Biochemist: The target is a polyketide cyclase/dehydrase/lipid transport protein from Actinomycetes, possibly one domain of it: MAEFSVVQEVEAPAGAVWAALVDWPRHGDWAPLTVVRALPGPAEGVGAGFVARTGVGPLAFDDPMTVVAWQPPAGDAPGRCEVVKSGRIVHGRAWFAVTPLPGGRSRVVWFEDVTVSPRRITRYAGPALALAGRLGFAATLRAVARDVERDHAGGSPDGDGHRRAVIDGDTP

The starting design is a 72-residue minibinder: SRREEVERLFEEALEKLRRALREGRDVGLTRFLIRGTEPFMAAFQAMADNLADDDKREVERALRRFIRRLDQ

Computed backbone of the complex, before any changes:
Amino acid sequence: MAEFSVVQEVEAPAGAVWAALVDWPRHGDWAPLTVVRALPGPAEGVGAGFVARTGVGPLAFDDPMTVVAWQPPAGDAPGRCEVVKSGRIVHGRAWFAVTPLPGGRSRVVWFEDVTVSPRRITRYAGPALALAGRLGFAATLRAVARDVERDHAGGSPDGDGHRRAVIDGDTP
Amino acid sequence: SRREEVERLFEEALEKLRRALREGRDVGLTRFLIRGTEPFMAAFQAMADNLADDDKREVERALRRFIRRLDQ
């Protein structure tokens, strides 16, 4: 059982951040060692499905997900999306929230509550898996932030996107 | 650099594990640890440009603790 959250502030409006986060296949551009494919069905909202394949070669695993809650941001109201993970290796729940901040900025919280099978691997490697997951999502959210901030700023390329984020490694 | 130190610690851990495997120590667990450590190193390398220095420091500390446990 691994439970963690990651927090990332983004210098862009919540709507822009949300649009990037729910573009599921685009996560392959941000998440390390990951390719994401959308599944047949709704592209958005409850019932949307996608599969992330993470890893290299024979050590890769599939992480199929289905959206079970969907509230895009509206005005000052936060956006929230929750998925169920139904894979053989990783299963559980995850959600993220995008909260508007003053000055056209946003805060993203990404939360994972997952079980990794088989359980004997989790018993020996649980803390390492939790750390790897937390840092992988932190790196992903920083990459999202860089892309969204660049696109929001009018597309002027600058190889130096924002890299700082607050990492919340505490278990809830 | 902190990235280079983390990479060095990954290689040190792998060398210790490979030595333990050659010596026949806890072969099943040792193989599991090698097969786990290699993808963690690859993941670190893939995400290093997107990790803050504090994140790299956390990985460094975790690796140092792991290496100490390998030394008993």

Where do they meet?

Structural biologist: Along the target's helical stretch from Arg120 to Arg146, where alanines and leucines form a nonpolar surface edged by arginines, and at its loop residues Pro32, Leu33 and Leu59. Every complex here is modelled, so structures and outcomes alike are predictions, not measurements.

Biochemist: The first step changes binder Met47 to Phe and Asp55 to Gln. What happens?

Structural biologist: Both original residues touch target Leu135, and Met47 also meets Pro32 and Ala139. The variant falls far behind the baseline, the best design so far, in the prediction. It has no reliable placement, and this pair cannot show which change is responsible.

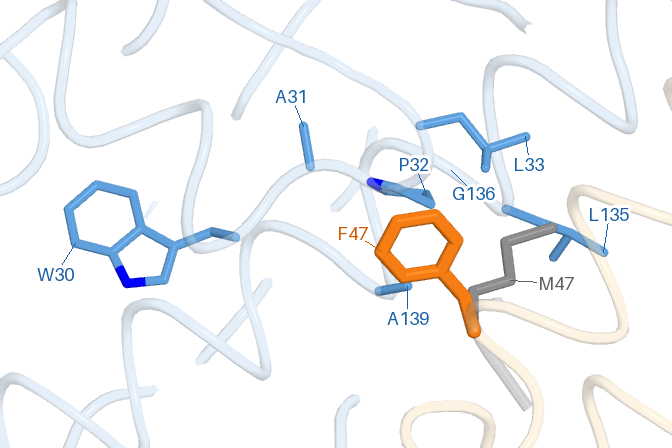
Met47 to Phe, overlaid on the earlier pose near target Pro32, Leu135 and Ala139, with the old side chain gray, the new orange and target residues blue. Throughout, dashed lines are the polar contacts of just the one model drawn; a bond that most other predictions lack is treated as absent in the text.

Biochemist: What about Ala42 to Phe with Glu58 to Leu?

Structural biologist: Ala42 grazes target Leu33, while Glu58 lies against target Leu131 and forms a salt bridge with Arg134. The modelled interface deteriorates sharply, leaving the pose uncertain. Leucine cannot keep that bridge, though the added ring could also contribute.

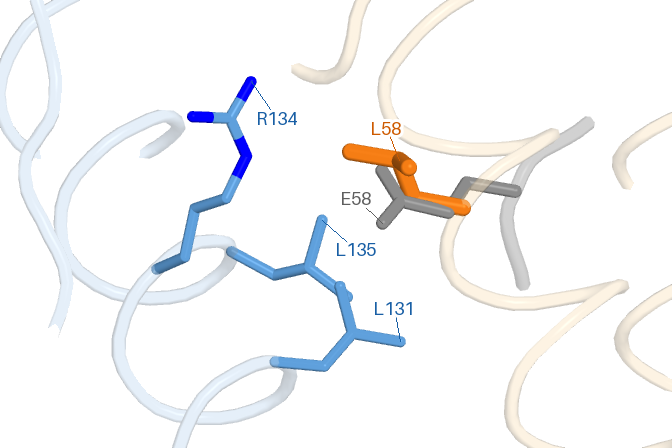
Glu58 to Leu beside target Leu131, Arg134 and Leu135.

Biochemist: And Met47 to Phe alone?

Structural biologist: With the methionine between target Pro32, Leu135 and Ala139 replaced, this is expected to be a much weaker binder. No dependable pose emerges; a rigid ring probably fits poorly where a flexible chain lay.

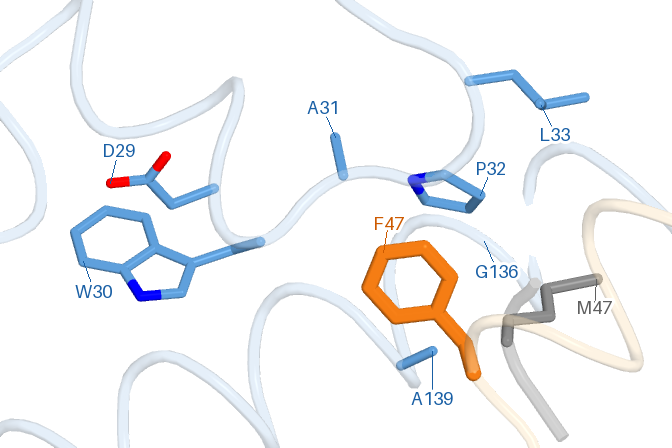
Met47 to Phe near target Pro32, Leu33 and Ala139.

Biochemist: How does Arg57 to Glu fare?

Structural biologist: Arg57, on the binder's third helix, has no lasting target contact. The modelled interaction gets far weaker, with no settled placement. Contacts don't explain this, although the charge reversal might disturb the binder itself.

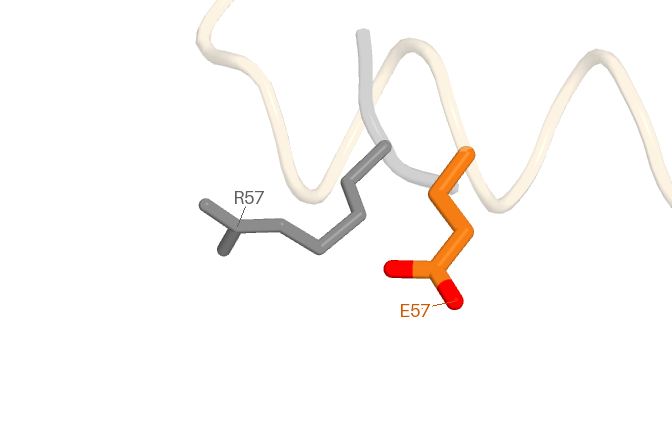
Arg57 to Glu, with no target residue close enough to draw.

Biochemist: What does Glu58 to Tyr do?

Structural biologist: It replaces the partner of target Leu131 and Arg134, and comes out far behind in the prediction. The pose is unresolved, but an aromatic surface apparently cannot substitute for the carboxylate.

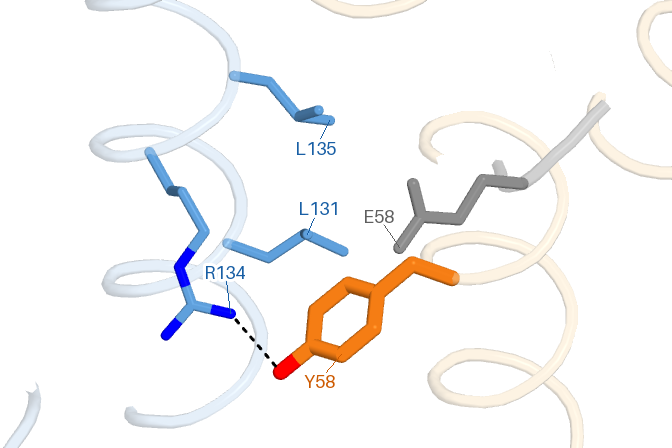
Glu58 to Tyr beside target Leu131, Arg134 and Leu135.

Biochemist: Suppose we take Phe40 to Ala and Glu58 to Ala?

Structural biologist: Phe40 covers target Ala128, Leu129 and Ala132, and Glu58 pairs with Arg134. The modelled interface deteriorates badly and has no clear arrangement. Lost nonpolar packing, lost charge or both could be responsible.

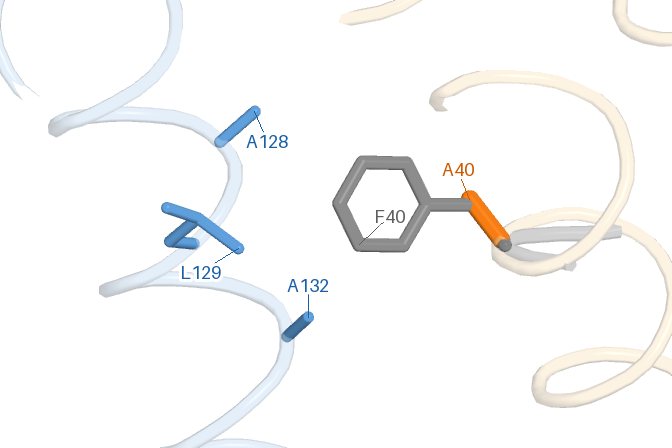
Phe40 to Ala, overlaid on the earlier pose near target Ala128, Leu129 and Ala132.

Biochemist: And Ala62 to Phe?

Structural biologist: Ala62, on the third helix, only brushes target Leu131. The modelled interface improves, making this the baseline. Phe62 rests on target Pro127, Ala128 and Leu131, probably filling space that a methyl group leaves open. Binder Leu29 also gains contact with target Tyr124.

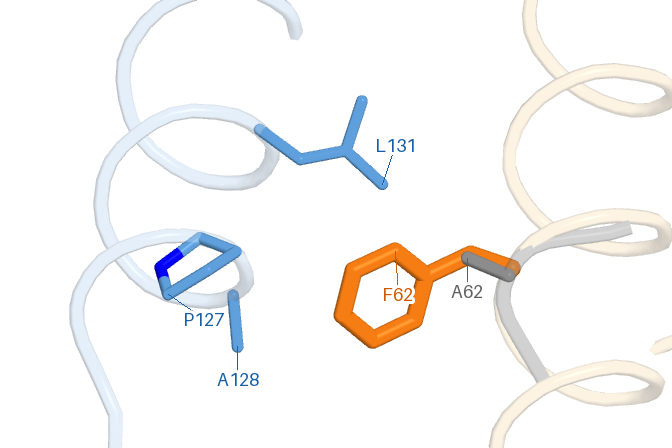
Ala62 to Phe beside target Pro127, Ala128 and Leu131.

Biochemist: From there, what about Glu58 to Gln with Phe62 to Trp?

Structural biologist: Glu58 bridges to target Arg134, and Phe62 covers the patch around Pro127. The variant is expected to be a far weaker binder and cannot be placed reliably. Glutamine lacks the charge and tryptophan may be too large, but their effects aren't separated.

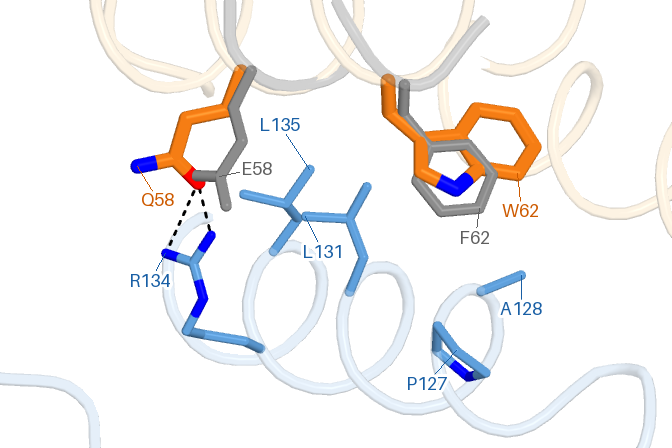
Phe62 to Trp and Glu58 to Gln near target Pro127, Leu131 and Arg134.

Biochemist: What happens with Glu58 to Asn by itself?

Structural biologist: The contacts at stake are again target Leu131 and Arg134. The modelled interaction gets much weaker, with no trustworthy pose. Since both a small amide and a large tyrosine do poorly, the missing negative charge is the likely common cause.

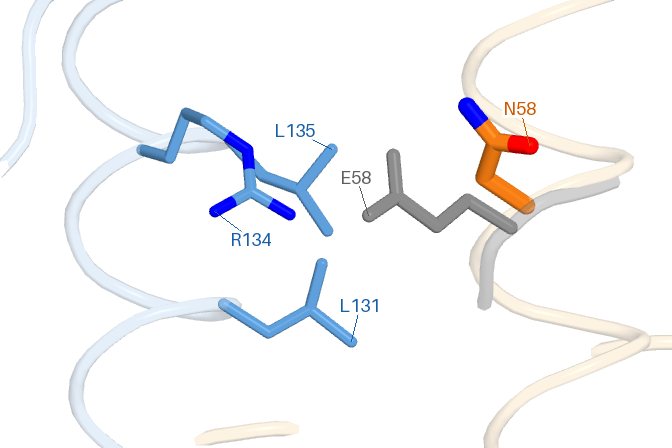
Glu58 to Asn beside target Leu131, Arg134 and Leu135.

Biochemist: How about Phe32 to Met with Glu58 to Ile?

Structural biologist: In this baseline Phe32 meets target Ile121, Tyr124 and Ala125, and Glu58 retains its bridge. The pair lands far behind in the prediction, its placement uncertain. Losing the charge could suffice, so we learn little about methionine.

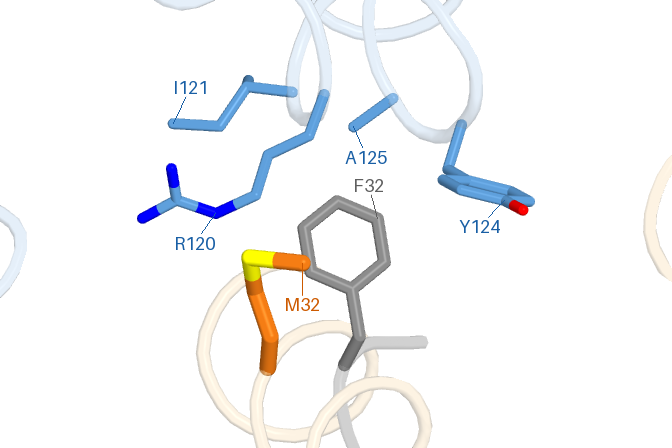
Phe32 to Met near target Ile121, Tyr124 and Ala125.

Biochemist: And Leu29 to Val with Asn50 to Asp?

Structural biologist: Leu29 touches target Tyr124. Asn50, in a binder loop, sits on target Ala139 and hydrogen-bonds to Arg146. The modelled interface deteriorates greatly, without a convincing pose. Valine has less reach and suits helices less well, while aspartate loses a hydrogen-bond donor; either might matter.

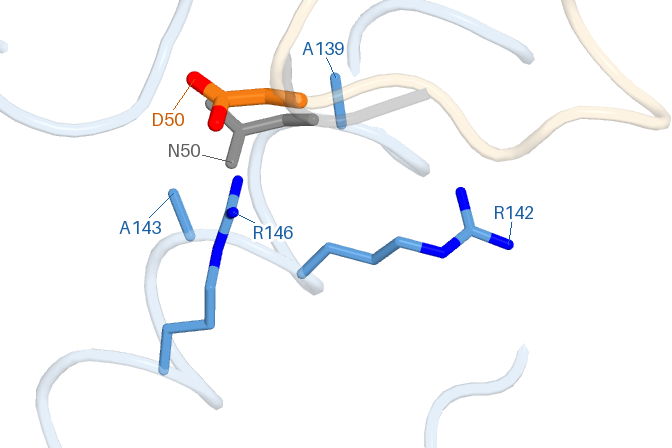
Asn50 to Asp, overlaid on the earlier pose near target Ala139, Arg142 and Arg146.

Biochemist: What about Pro39 to Ala with Asp55 to Gln?

Structural biologist: Pro39 contacts target Leu59; Asp55 touches target Leu135 and, in this baseline, forms a salt bridge with Arg142. This step comes out ahead in the prediction, and both changes carry forward. Ala39 scarcely reaches Leu59, and Gln55 keeps Leu135 without the bridge. Binder Asn50 gains packing against target Arg142, while Phe40 loses target Leu129. Those contacts hardly explain the gain. Removing proline may steady the second helix, but neither change is isolated.

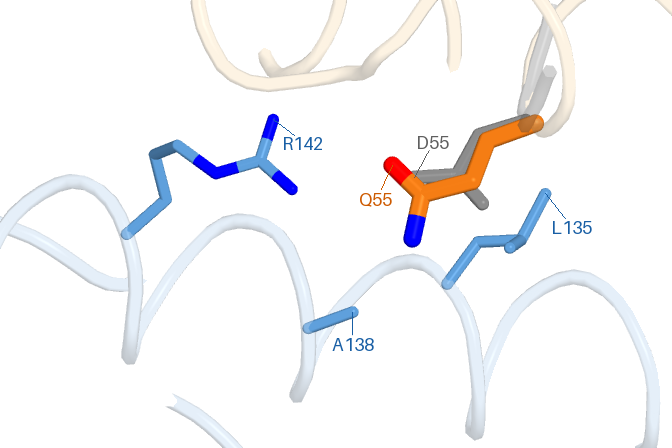
Asp55 to Gln near target Leu135, Ala138 and Arg142.

Biochemist: How do Phe32 to Tyr and Leu51 to Ile fare together?

Structural biologist: Phe32 lies against target Tyr124 and Ala125, and Leu51 against Leu135. The modelled interaction gets far weaker. Tyr32 has no stable contact, Ile51 shifts to target Ala139, and binder Asn50 loses its packing with Arg142 and Ala143. The added hydroxyl or the altered branching may unsettle the fit.

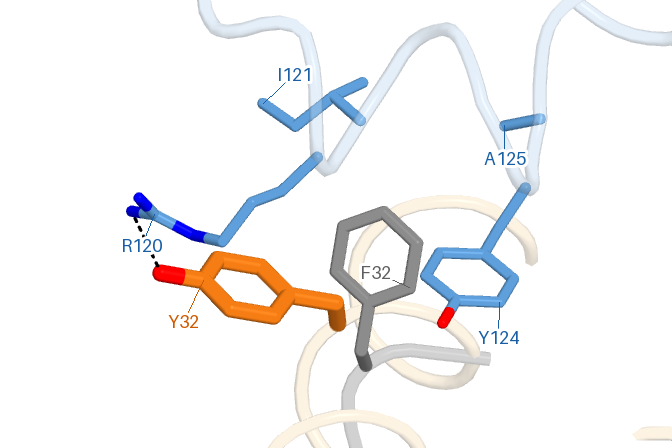
Phe32 to Tyr near target Ile121, Tyr124 and Ala125.

Biochemist: What does Ala43 to Tyr do?

Structural biologist: Ala43, on the second helix, only skims target Pro32 and Leu33. The variant is expected to be a stronger binder and becomes the baseline. Tyr43 packs against both, plus target Ala132 and Gly136, although binder Met47 loses contact with Gly136. The ring seems to span the gap between the target's loop and helix, where small residues leave room.

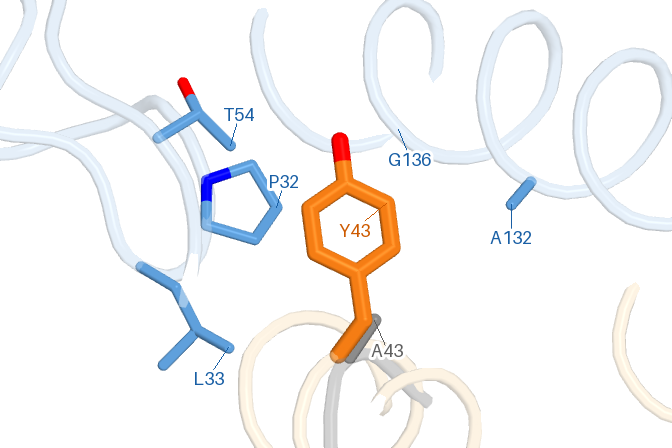
Ala43 to Tyr among target Pro32, Leu33, Ala132 and Gly136.

Biochemist: And Tyr43 to Glu with Phe62 to Tyr?

Structural biologist: Tyr43 spans that gap, and Phe62 covers target Pro127, Ala128 and Leu131. The modelled interface deteriorates steeply. Tyr62 keeps those partners, but Glu43 retains only Leu33. Binder Phe40 gains target Leu131, and Met47 trades target Ala139 for Gly136. Putting a charge in a nonpolar gap is the likelier cause, though the new hydroxyl may contribute.

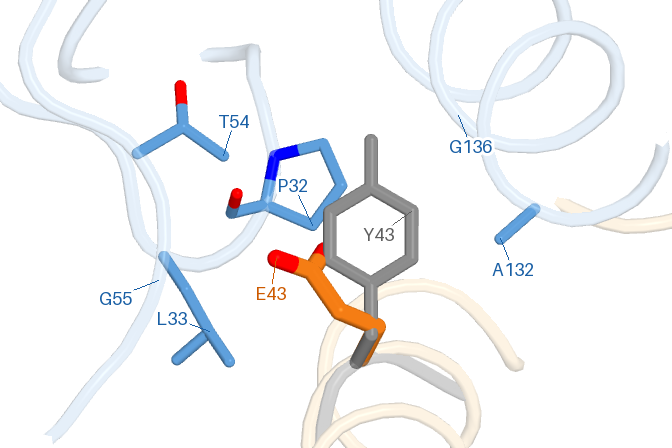
Tyr43 to Glu among target Pro32, Leu33, Ala132 and Gly136.

Biochemist: What about Ala46 to Tyr with Glu58 to Lys?

Structural biologist: Ala46 nestles against target Pro32 and Leu33, and Glu58 against Leu131 and Arg134. The prediction puts this far behind, with no secure pose. Lysine probably repels Arg134, and tyrosine may crowd the target loop.

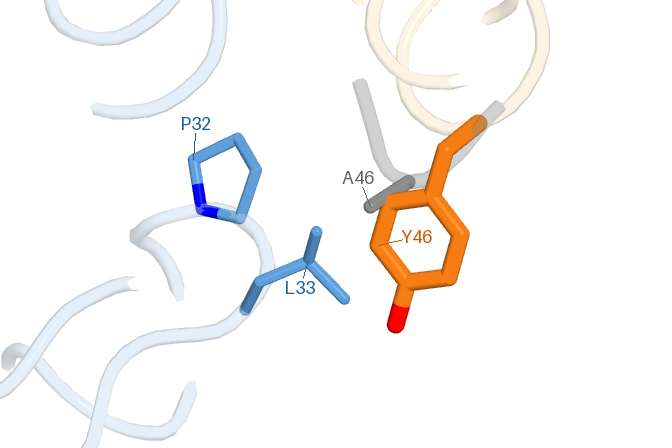
Ala46 to Tyr beside target Pro32 and Leu33.

Biochemist: Which design is best overall?

Structural biologist: The one carrying Pro39 to Ala, Ala43 to Tyr, Asp55 to Gln and Ala62 to Phe. Its interface is confidently modelled, and it is expected to be a far stronger binder than the start: SRREEVERLFEEALEKLRRALREGRDVGLTRFLIRGTEAFMAYFQAMADNLADDQKREVERFLRRFIRRLDQ

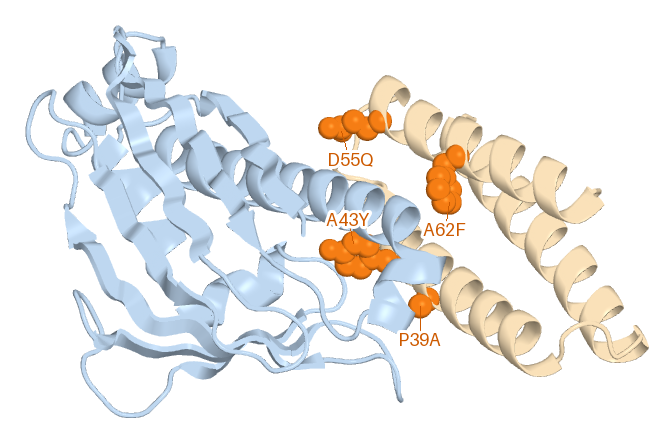
The whole final complex, with the target pale blue, the binder pale orange and side chains that differ from the start as orange spheres.

Biochemist: So what does this target want from a binder?

Structural biologist: The predictions favor aromatic rings over its small nonpolar residues: binder Tyr43 between target Pro32 and Gly136, and Phe62 over Pro127 and Ala128. They also favor flexible Met47 and negatively charged Glu58, which faces target Arg134. Single changes support each of these.

Evidence from paired changes is less direct. It favors keeping the binder's nonpolar Leu29, Phe32, Phe40 and Leu51, small Ala46 and hydrogen-bonding Asn50, and taking Ala39 with Gln55. The predictions argue against removing the charge at binder position 58, putting phenylalanine at 47, swapping Arg57 for glutamate and, less certainly, placing an acid at 43.